The starting design is an antibody Fv modelled against a largely helical face of an HPt domain-containing protein from Pseudoalteromonas.

Target: MESNNAQLTRLNQQTLIDLIGEDLPTIAKFQRDFVTQAESSCKLFLSAYSNAAYPELKEHAHFLKTSARAIGAERCSEYLAQLEEAALSADRQHCRSLLINIAQEVKALNALIN

Starting design: VH: QVQLQESGPGLVKPSETLSLTCTVSGFSISNSAWHWVRQAPGKGLEWLGVIHSNGKTYYNTPFTSRLTISVDTSKNQFSLKLSSVTAADTAVYYCARVDMDYLDHWGQGTLVTVSS VL: EIVLTQSPDFQSVTPKEKVTITCRASQSVGDDLHWYQQKPDQSPKLLIKHASTLHSGIPSRFSGSGSGTDFTLTINSLEAEDAATYYCQQTYRFPKTFGQGTKLEIK

This is the structural model for those sequences.
């Protein structure tokens, strides 16, 4: 579903503005904190994938997805939702493809925010 | 240029603990998972275990009571301890980095002989 | 534990011939099967990942195929430096396991 994700916004700046107003320093901090959390989460995804620990993989994906939605990382959030579903069905090849996409998306978000 | 290098004593007495260190250069040890594999002389490869970036370890079944893998992030090193060794533990020991689930970088290997 | 059985154990081969090595898993491993080459007195080197993807820097005469339980490593037009022992590895389930190895010698 890569073409559908390409239609989503990488970072919707309005999401945090709608929640907390135009407090740009606070918005920037939330965005930086998300990138840090996402990088740590990717290590947990790889560990869970390598161990075929699908409940752990689903739990980690769900946790980061909540943060991604809060900061407006819509493309990342959609990949994470798909990873939750792939983990539930124990679809290893799909999990692997999504992990690659998520890592690329986190790298792109880091470049935008930092 | 990721490089892995095993180090440790080449001779260990029976019943003692085999202890090896793998030094990683060109890559942060906290960004991957790290494996130990051994090869008895003239034999095939035997997977020993892995340590993941979150500190979680998994060991091959025959080694669960004797094997400890640990990491020292300040030295960019990970290590293997195998207790209560016998002559059957004589082997070349390799450290390796995993990418996803395959081992894309290997150390040179170090021979450890268990002998009285 | 998933047992990987390679065939043949040993093969004496002539340069420029096509060589086929098989790996059979005791249960399905999907495409989580990888191939390594080990030359005498050297550490193993990754050749093929996920059954059929050639690792960077590996000559195109090497190829892999298969899924599930039956996998094949092929060397088209064998070269003298291909004399080595070849191992398959599954990473689908713990414990991670290797096949027993296939030794190729040049005749």
């Amino acid at each position: 579903m890569e073409s559908n994700n390409a239609q989503l916004t990488r970072l919707n700046q309005q999401t945090l503005i709608d929640l907390i107003g135009e407090d740009l320093p606070t918005i920037a901090k939330f965005q930086r904190d998300f990138v840090t959390q996402a990088e740590s989460s990717c290590k947990l995804f790889l560990s869970a994938y390598s161990n075929a620990a699908y409940p752990e993989l689903k739990e980690h994906a769900h946790f980061l997805k909540t943060s991604a939605r809060a900061i407006g990382a819509e493309r990342c959030s959609e990949y994470l939702a798909q990873l939750e579903e792939a983990a539930l069905s124990a679809d290893r090849q799909h999990c692997r493809s999504l992990l690659i996409n998520i890592a690329q998306e986190v790298k792109a978000l880091n470049a935008l925010i930092n | 240029q990721v490089q892995l290098q095993e180090s440790g004593p080449g001779l260990v007495k029976p019943s003692e603990t085999l202890s090896l260190t793998c030094t990683v250069s060109g890559f942060s040890i906290s960004n991957s998972a790290w494996h130990w594999v051994r090869q008895a002389p003239g034999k095939g490869l035997e997977w020993l275990g892995v340590i993941h970036s979150n500190g979680k370890t998994y060991y091959n079944t025959p080694f669960t009571s004797r094997l400890t893998i640990s990491v020292d992030t300040s030295k960019n090193q990970f290590s293997l301890k195998l207790s209560s060794v016998t002559a059957a533990d004589t082997a070349v020991y390799y450290c390796a980095r995993v990418d996803m689930d395959y081992l894309d970088h290997w150390g040179q290997g170090t021979l450890v002989t268990v002998s009285s | 534990e998933i047992v990987l059985t390679q065939s043949p154990d040993f093969q004496s081969v002539t340069p420029k011939e096509k060589v086929t090595i098989t790996c059979r898993a005791s249960q399905s491993v999907g495409d989580d099967l990888h191939w390594y080459q080990q030359k005498p007195d050297q550490s193993p080197k990754l050749l093929i990942k996920h059954a059929s993807t050639l690792h960077s820097g590996i000559p195109s005469r090497f190829s892999g195929s298969g899924s599930g339980t039956d996998f094949t490593l092929t060397i088209n037009s064998l070269e003298a430096e291909d004399a080595a022992t070849y191992y398959c590895q599954q990473t689908y389930r713990f414990p991670k396991t290797f096949g027993q190895g296939t030794k190729l010698e040049i005749k």

Numbering runs sequentially along each chain. Heavy-chain CDR-H1 and CDR-H2 lie along the target from K43 to N51, while CDR-H3 reaches target L46, Y49, R92 and R96. The light chain meets those same arginines with aspartates and touches target S50 and N51 through CDR-L3. All structures and outcomes here are computed predictions, with no experimental check. The starting design is the initial running best.

Problem 1. What does heavy-chain N54→S, in CDR-H2, do?

Solution. The predicted effect is neutral. Asparagine rests against target L44, whereas the shorter serine only grazes L44 and S47, so that packing seems to matter little. The running best is unchanged.

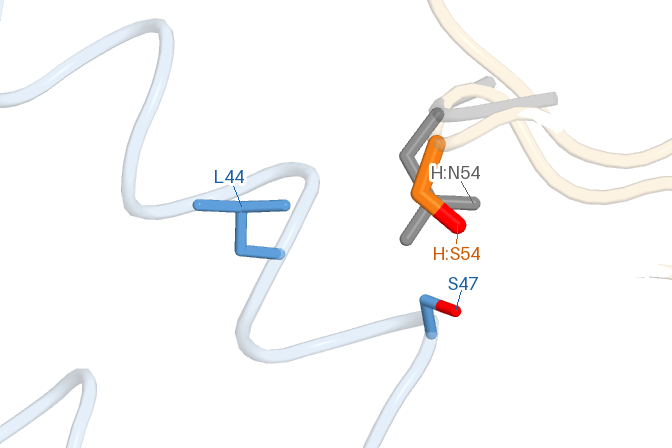
Heavy-chain N54→S, with the old side chain gray, the new one orange, and target L44 and S47 blue. Here and below, any dashes link polar atoms that lie close in one sampled model; the text counts only contacts that most of the models share.

Problem 2. How does heavy-chain N31→Y, in CDR-H1, fare?

Solution. It makes little predicted difference and is not kept. A hydrogen bond to target K43 gives way to a glancing contact, suggesting that the bond is dispensable.

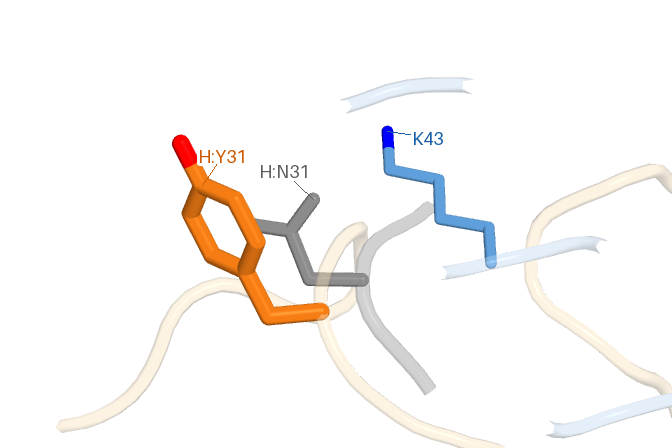
Heavy-chain N31→Y beside target K43.

Problem 3. What follows from heavy-chain H52→L, in CDR-H2?

Solution. The predicted effect is strongly negative. Histidine lies against target S47 and N51 and hydrogen-bonds to N51. With leucine, the antibody cannot be placed reliably, perhaps because a branched hydrocarbon offers this polar patch no bonding partner.

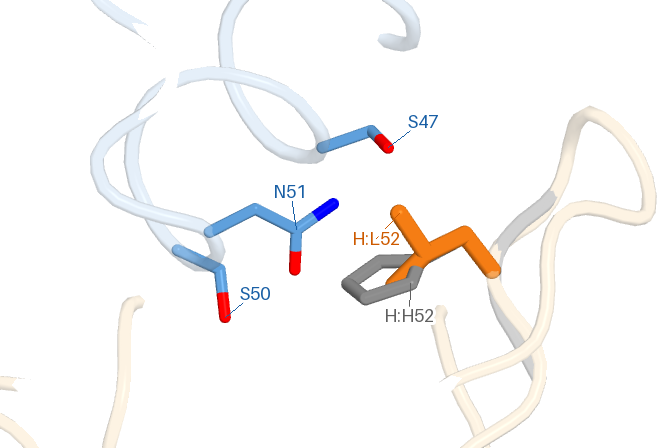
Heavy-chain H52→L overlaid on the earlier pose, with target S47, S50 and N51.

Problem 4. What about heavy-chain D101→S, in CDR-H3?

Solution. The prediction is sharply negative. Aspartate contacts target Y49 and forms a salt bridge with target R92, while the serine variant has no dependable placement. Losing the charge plausibly undermines this arrangement.

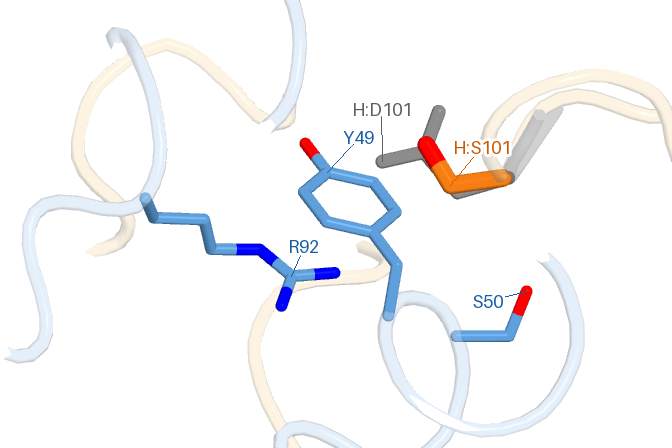
Heavy-chain D101→S near target Y49, S50 and R92.

Problem 5. How does heavy-chain M100→L, in CDR-H3, compare?

Solution. The predicted effect is negligible, and methionine stays. It touches target L46, Y49 and R96, whereas leucine retains only R96. Light-chain K96 also comes near the like-charged target R92. Another hydrophobic side chain appears acceptable despite these changes.

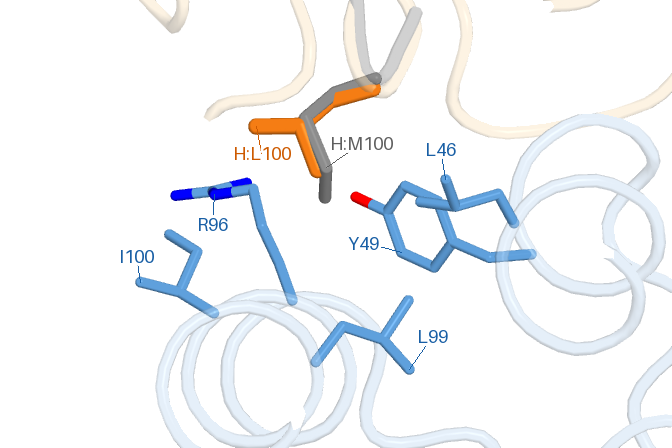
Heavy-chain M100→L among target L46, Y49, R96, L99 and I100.

Problem 6. What happens with heavy-chain Y58→F/M100→I and light-chain K96→P, in CDR-H2, CDR-H3 and CDR-L3?

Solution. Together they have a large negative predicted effect. Beforehand, heavy-chain Y58 leans on target N51, heavy-chain M100 sits by target L46, and light-chain K96 hydrogen-bonds to the backbone of target S50. Afterward, the pose is uncertain. Proline cannot supply lysine's bond and may bend the loop, but this step isolates no mutation.

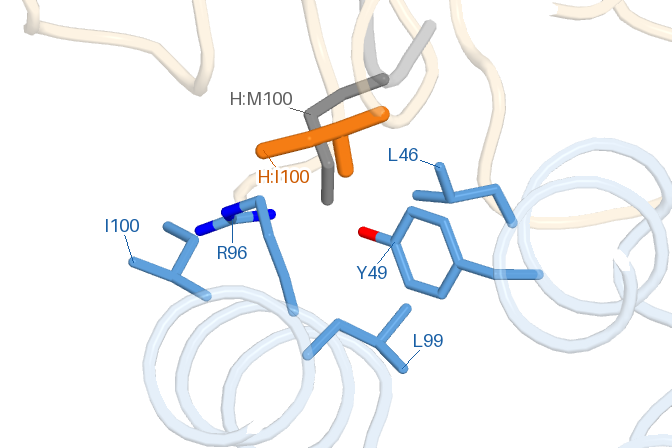
Heavy-chain M100→I with target L46, Y49, R96, L99 and I100.

Problem 7. What does heavy-chain N31→D/H52→L/M100→L, spanning that chain's CDRs, do?

Solution. The predicted effect is negative. No trustworthy pose emerges, so the fate of the old contacts, including the bonds to target K43 and N51, is unknown. H52→L is the likeliest cause, given its result alone.

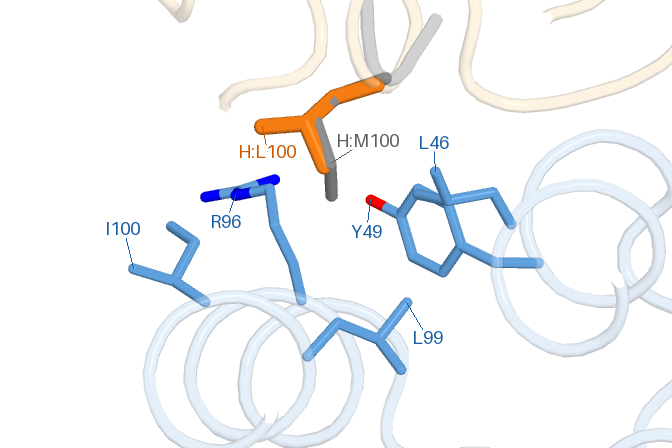
Heavy-chain M100→L with target L46, Y49, R96, L99 and I100.

Problem 8. How does heavy-chain N54→S in CDR-H2 fare with light-chain G30→S/F94→E in CDR-L1 and CDR-L3?

Solution. The predicted effect is strongly positive, and this becomes the running best. The pose shifts. Heavy-chain S54 keeps asparagine's contact with target L44, adds K43 and hydrogen-bonds to S47. Light-chain S30 meets target R92, where glycine has no steady partner. Light-chain E94 preserves phenylalanine's packing against target N51, adding a backbone hydrogen bond to it and a hydrogen bond to target S50.

Elsewhere, heavy-chain H52 bonds to target S50, while heavy-chain K56 and Y58 engage target S47. The bond from heavy-chain N31 to target K43 disappears, as does the bridge from heavy-chain D101 to target R92, which is thus unnecessary in this pose. A better-matched polar network may explain the gain. Since N54→S alone is neutral, one or both light-chain mutations seem to be needed.

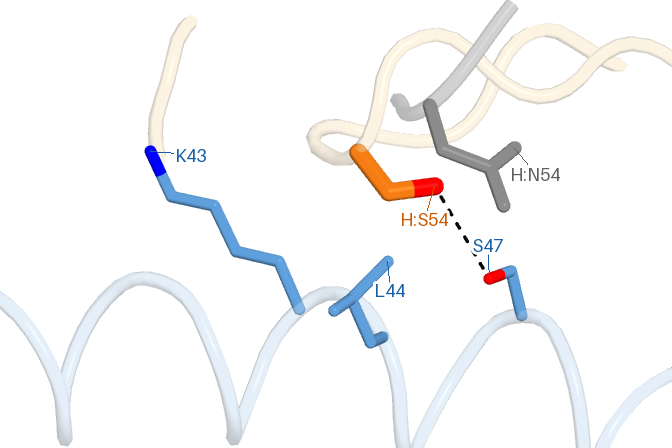
Heavy-chain N54→S beside target K43, L44 and S47.

Problem 9. What comes of heavy-chain S53→A, in CDR-H2?

Solution. The prediction is positive, and the mutation is carried forward. Both residues rest against target K43, so the contacts do not explain the gain. Possibly alanine avoids the cost of partly burying a hydroxyl.

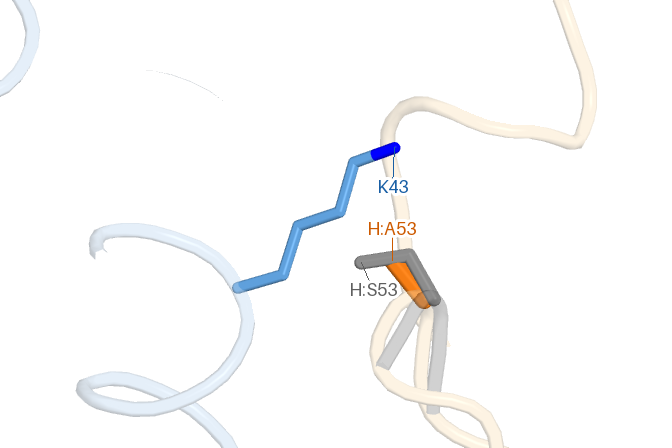
Heavy-chain S53→A beside target K43.

Problem 10. What does heavy-chain D104→L, in CDR-H3, do?

Solution. With a positive predicted effect, it joins the running best. Neither residue steadily touches the target. However, heavy-chain S30 gains a backbone hydrogen bond to target K43, and heavy-chain M100 trades target Y49 for I100. The benefit may be indirect, through loop shape.

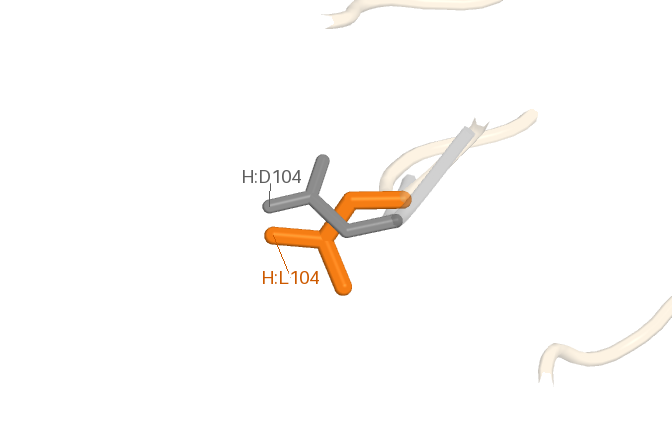
Heavy-chain D104→L, with no target residue close enough to draw.

Problem 11. How does heavy-chain H52→Y, in CDR-H2, compare?

Solution. The predicted effect is heavily negative. Histidine fits against target S47 and bonds to S50, while tyrosine leaves the placement unresolved. As leucine also fares badly, the site probably needs histidine's combination of compactness and polarity.

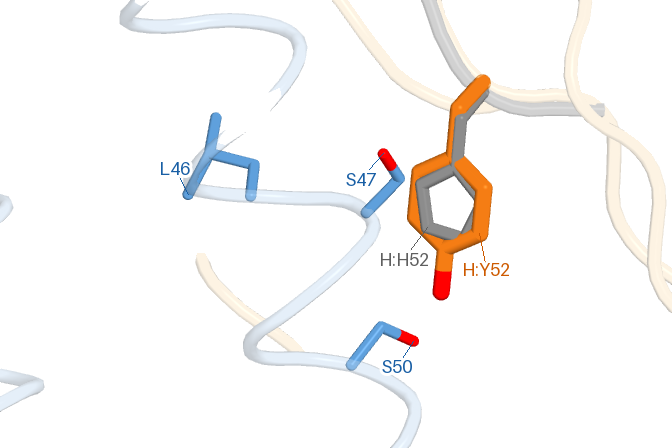
Heavy-chain H52→Y overlaid on the earlier pose, with target L46, S47 and S50.

Problem 12. What about light-chain K96→Y, in CDR-L3?

Solution. A large negative effect is predicted. Lysine hydrogen-bonds to both the backbone and side chain of target S50, and the tyrosine variant finds no reliable pose. A rigid ring presumably cannot reproduce the bonds of a flexible amine.

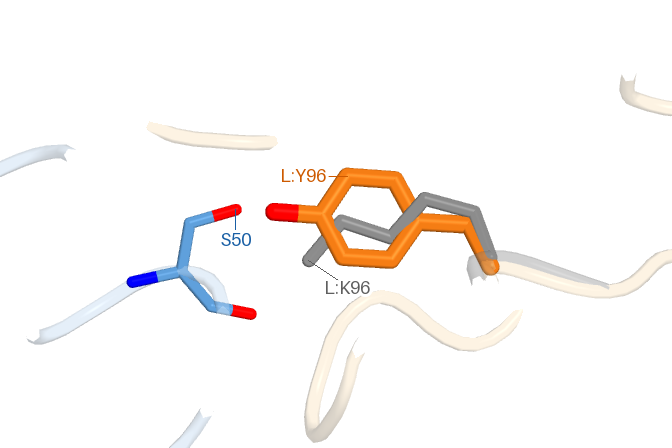
Light-chain K96→Y overlaid on the earlier pose, with target S50.

Problem 13. What follows from light-chain D32→Y, in CDR-L1?

Solution. The prediction is strongly negative. Aspartate forms salt bridges with target R92 and R96. Tyrosine removes the charge and adds bulk, either of which could explain why the complex is no longer modelled with confidence.

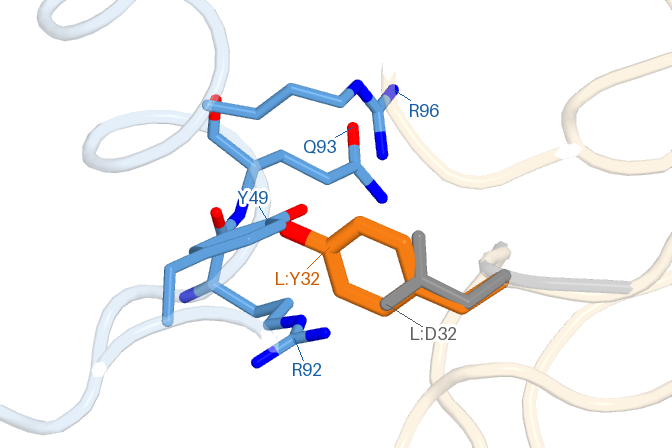
Light-chain D32→Y overlaid on the earlier pose, with target Y49, R92, Q93 and R96.

Problem 14. What does heavy-chain M100→I, in CDR-H3, do alone?

Solution. Its predicted effect is neutral, so methionine remains. Isoleucine keeps the contacts with target L46, R96 and I100 and adds Y49. As with leucine, hydrophobic character seems to count for more than exact shape.

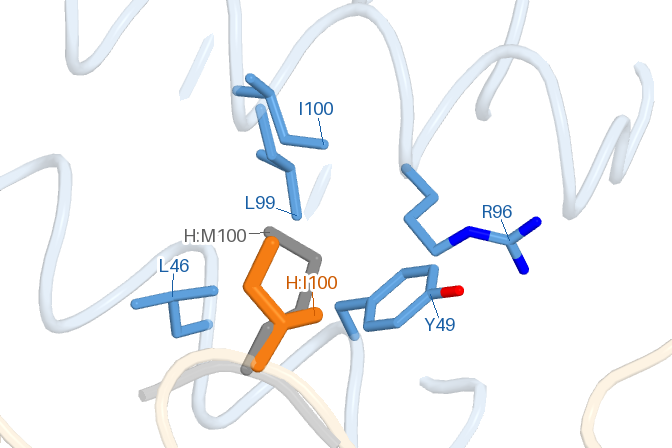
Heavy-chain M100→I among target L46, Y49, R96, L99 and I100.

Problem 15. How does light-chain H50→V/Y92→E/E94→H, in CDR-L2 and CDR-L3, fare?

Solution. The combined predicted effect is negative. Valine only brushes target R96, where histidine packs. Light-chain E92 retains tyrosine's contacts with target R92 but loses target A52 and the hydrogen bond to target Y54. Light-chain H94 keeps glutamate's bonds to target S50 and N51. Among other shifts, light-chain S30 leaves target R92. Reduced packing may be responsible, though the mutations cannot be separated.

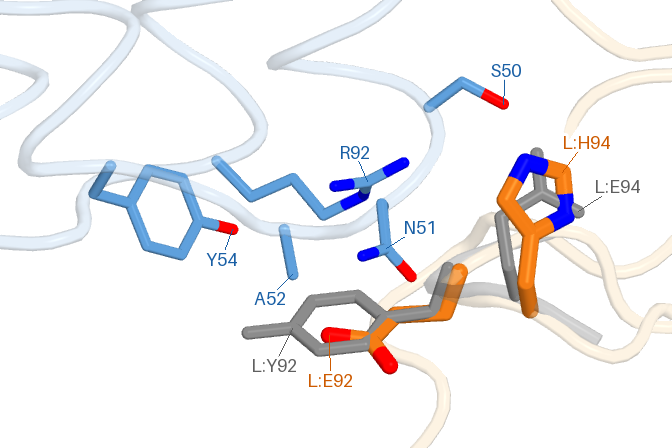
Light-chain Y92→E/E94→H with target S50, N51, A52, Y54 and R92.

Problem 16. What comes of heavy-chain S54→D, in CDR-H2?

Solution. The prediction is essentially unchanged, and serine stays. Aspartate likewise touches target K43 and L44 and bonds to S47, so either small polar residue seems to serve. Heavy-chain K56 swaps target S47 for a salt bridge with target E56, and heavy-chain Y58 bonds to target N51, without net benefit.

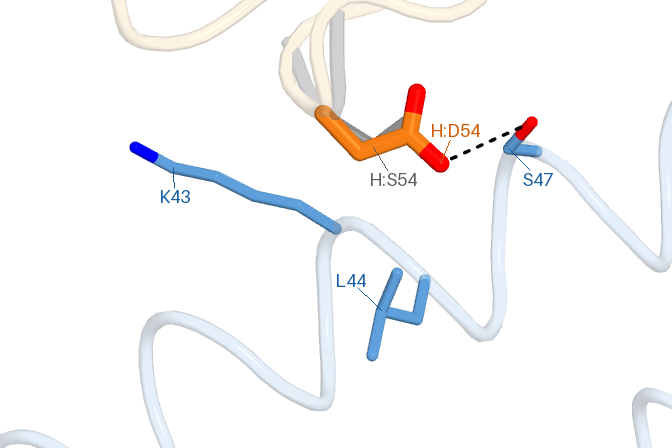
Heavy-chain S54→D beside target K43, L44 and S47.

Problem 17. What does light-chain E94→Q, in CDR-L3, do?

Solution. The predicted effect is strongly negative. Glutamine still touches and bonds to target N51 but loses the bond to target S50. Heavy-chain S54 also loses target L44 and S47, while heavy-chain K56 moves from target S47 to E56. The S50 bond, which histidine can make but phenylalanine and glutamine lack, may help align both chains.

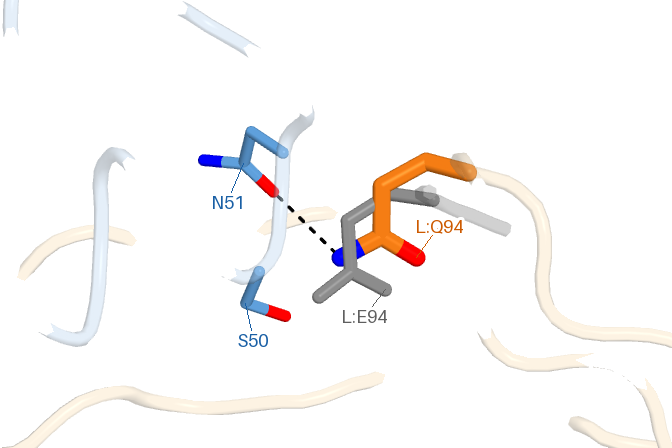
Light-chain E94→Q beside target S50 and N51.

The best design overall comes from step 10. It carries heavy-chain S53→A/N54→S/D104→L and light-chain G30→S/F94→E, ranks far above the start and has a confidently predicted interface.

Final design: VH: QVQLQESGPGLVKPSETLSLTCTVSGFSISNSAWHWVRQAPGKGLEWLGVIHASGKTYYNTPFTSRLTISVDTSKNQFSLKLSSVTAADTAVYYCARVDMDYLLHWGQGTLVTVSS VL: EIVLTQSPDFQSVTPKEKVTITCRASQSVSDDLHWYQQKPDQSPKLLIKHASTLHSGIPSRFSGSGSGTDFTLTINSLEAEDAATYYCQQTYREPKTFGQGTKLEIK

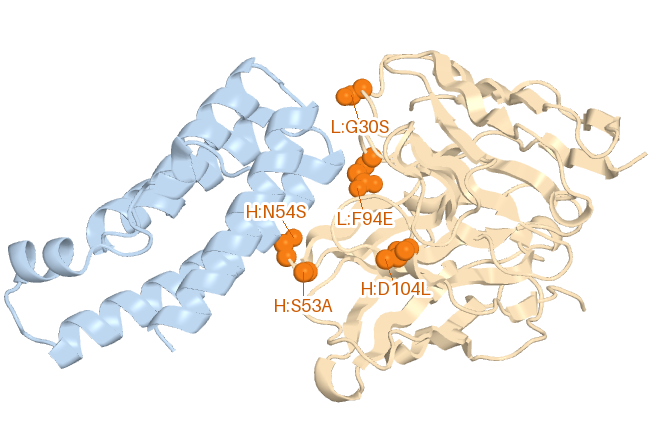
The final complex, with the target pale blue, the binder pale orange and side chains that differ from the start as orange spheres.

Against this target, the predictions favor a hydrogen-bond network around target S47, S50 and N51. It draws on histidine at heavy-chain 52, serine or aspartate at heavy-chain 54, glutamate at light-chain 94 and lysine at light-chain 96. They also favor acidic light-chain D31 and D32 facing the target's R92 and R96 patch, and methionine or a similar hydrophobic residue at heavy-chain 100. Alanine is preferred to serine at heavy-chain 53, and leucine to aspartate at heavy-chain 104, away from direct contact. Light-chain S30, H50 and Y92 add packing, though they are varied only in combinations.

The predictions disfavor leucine or tyrosine at heavy-chain 52, tyrosine at light-chain 32 or 96, glutamine at light-chain 94 and, at least in the starting pose, serine at heavy-chain 101.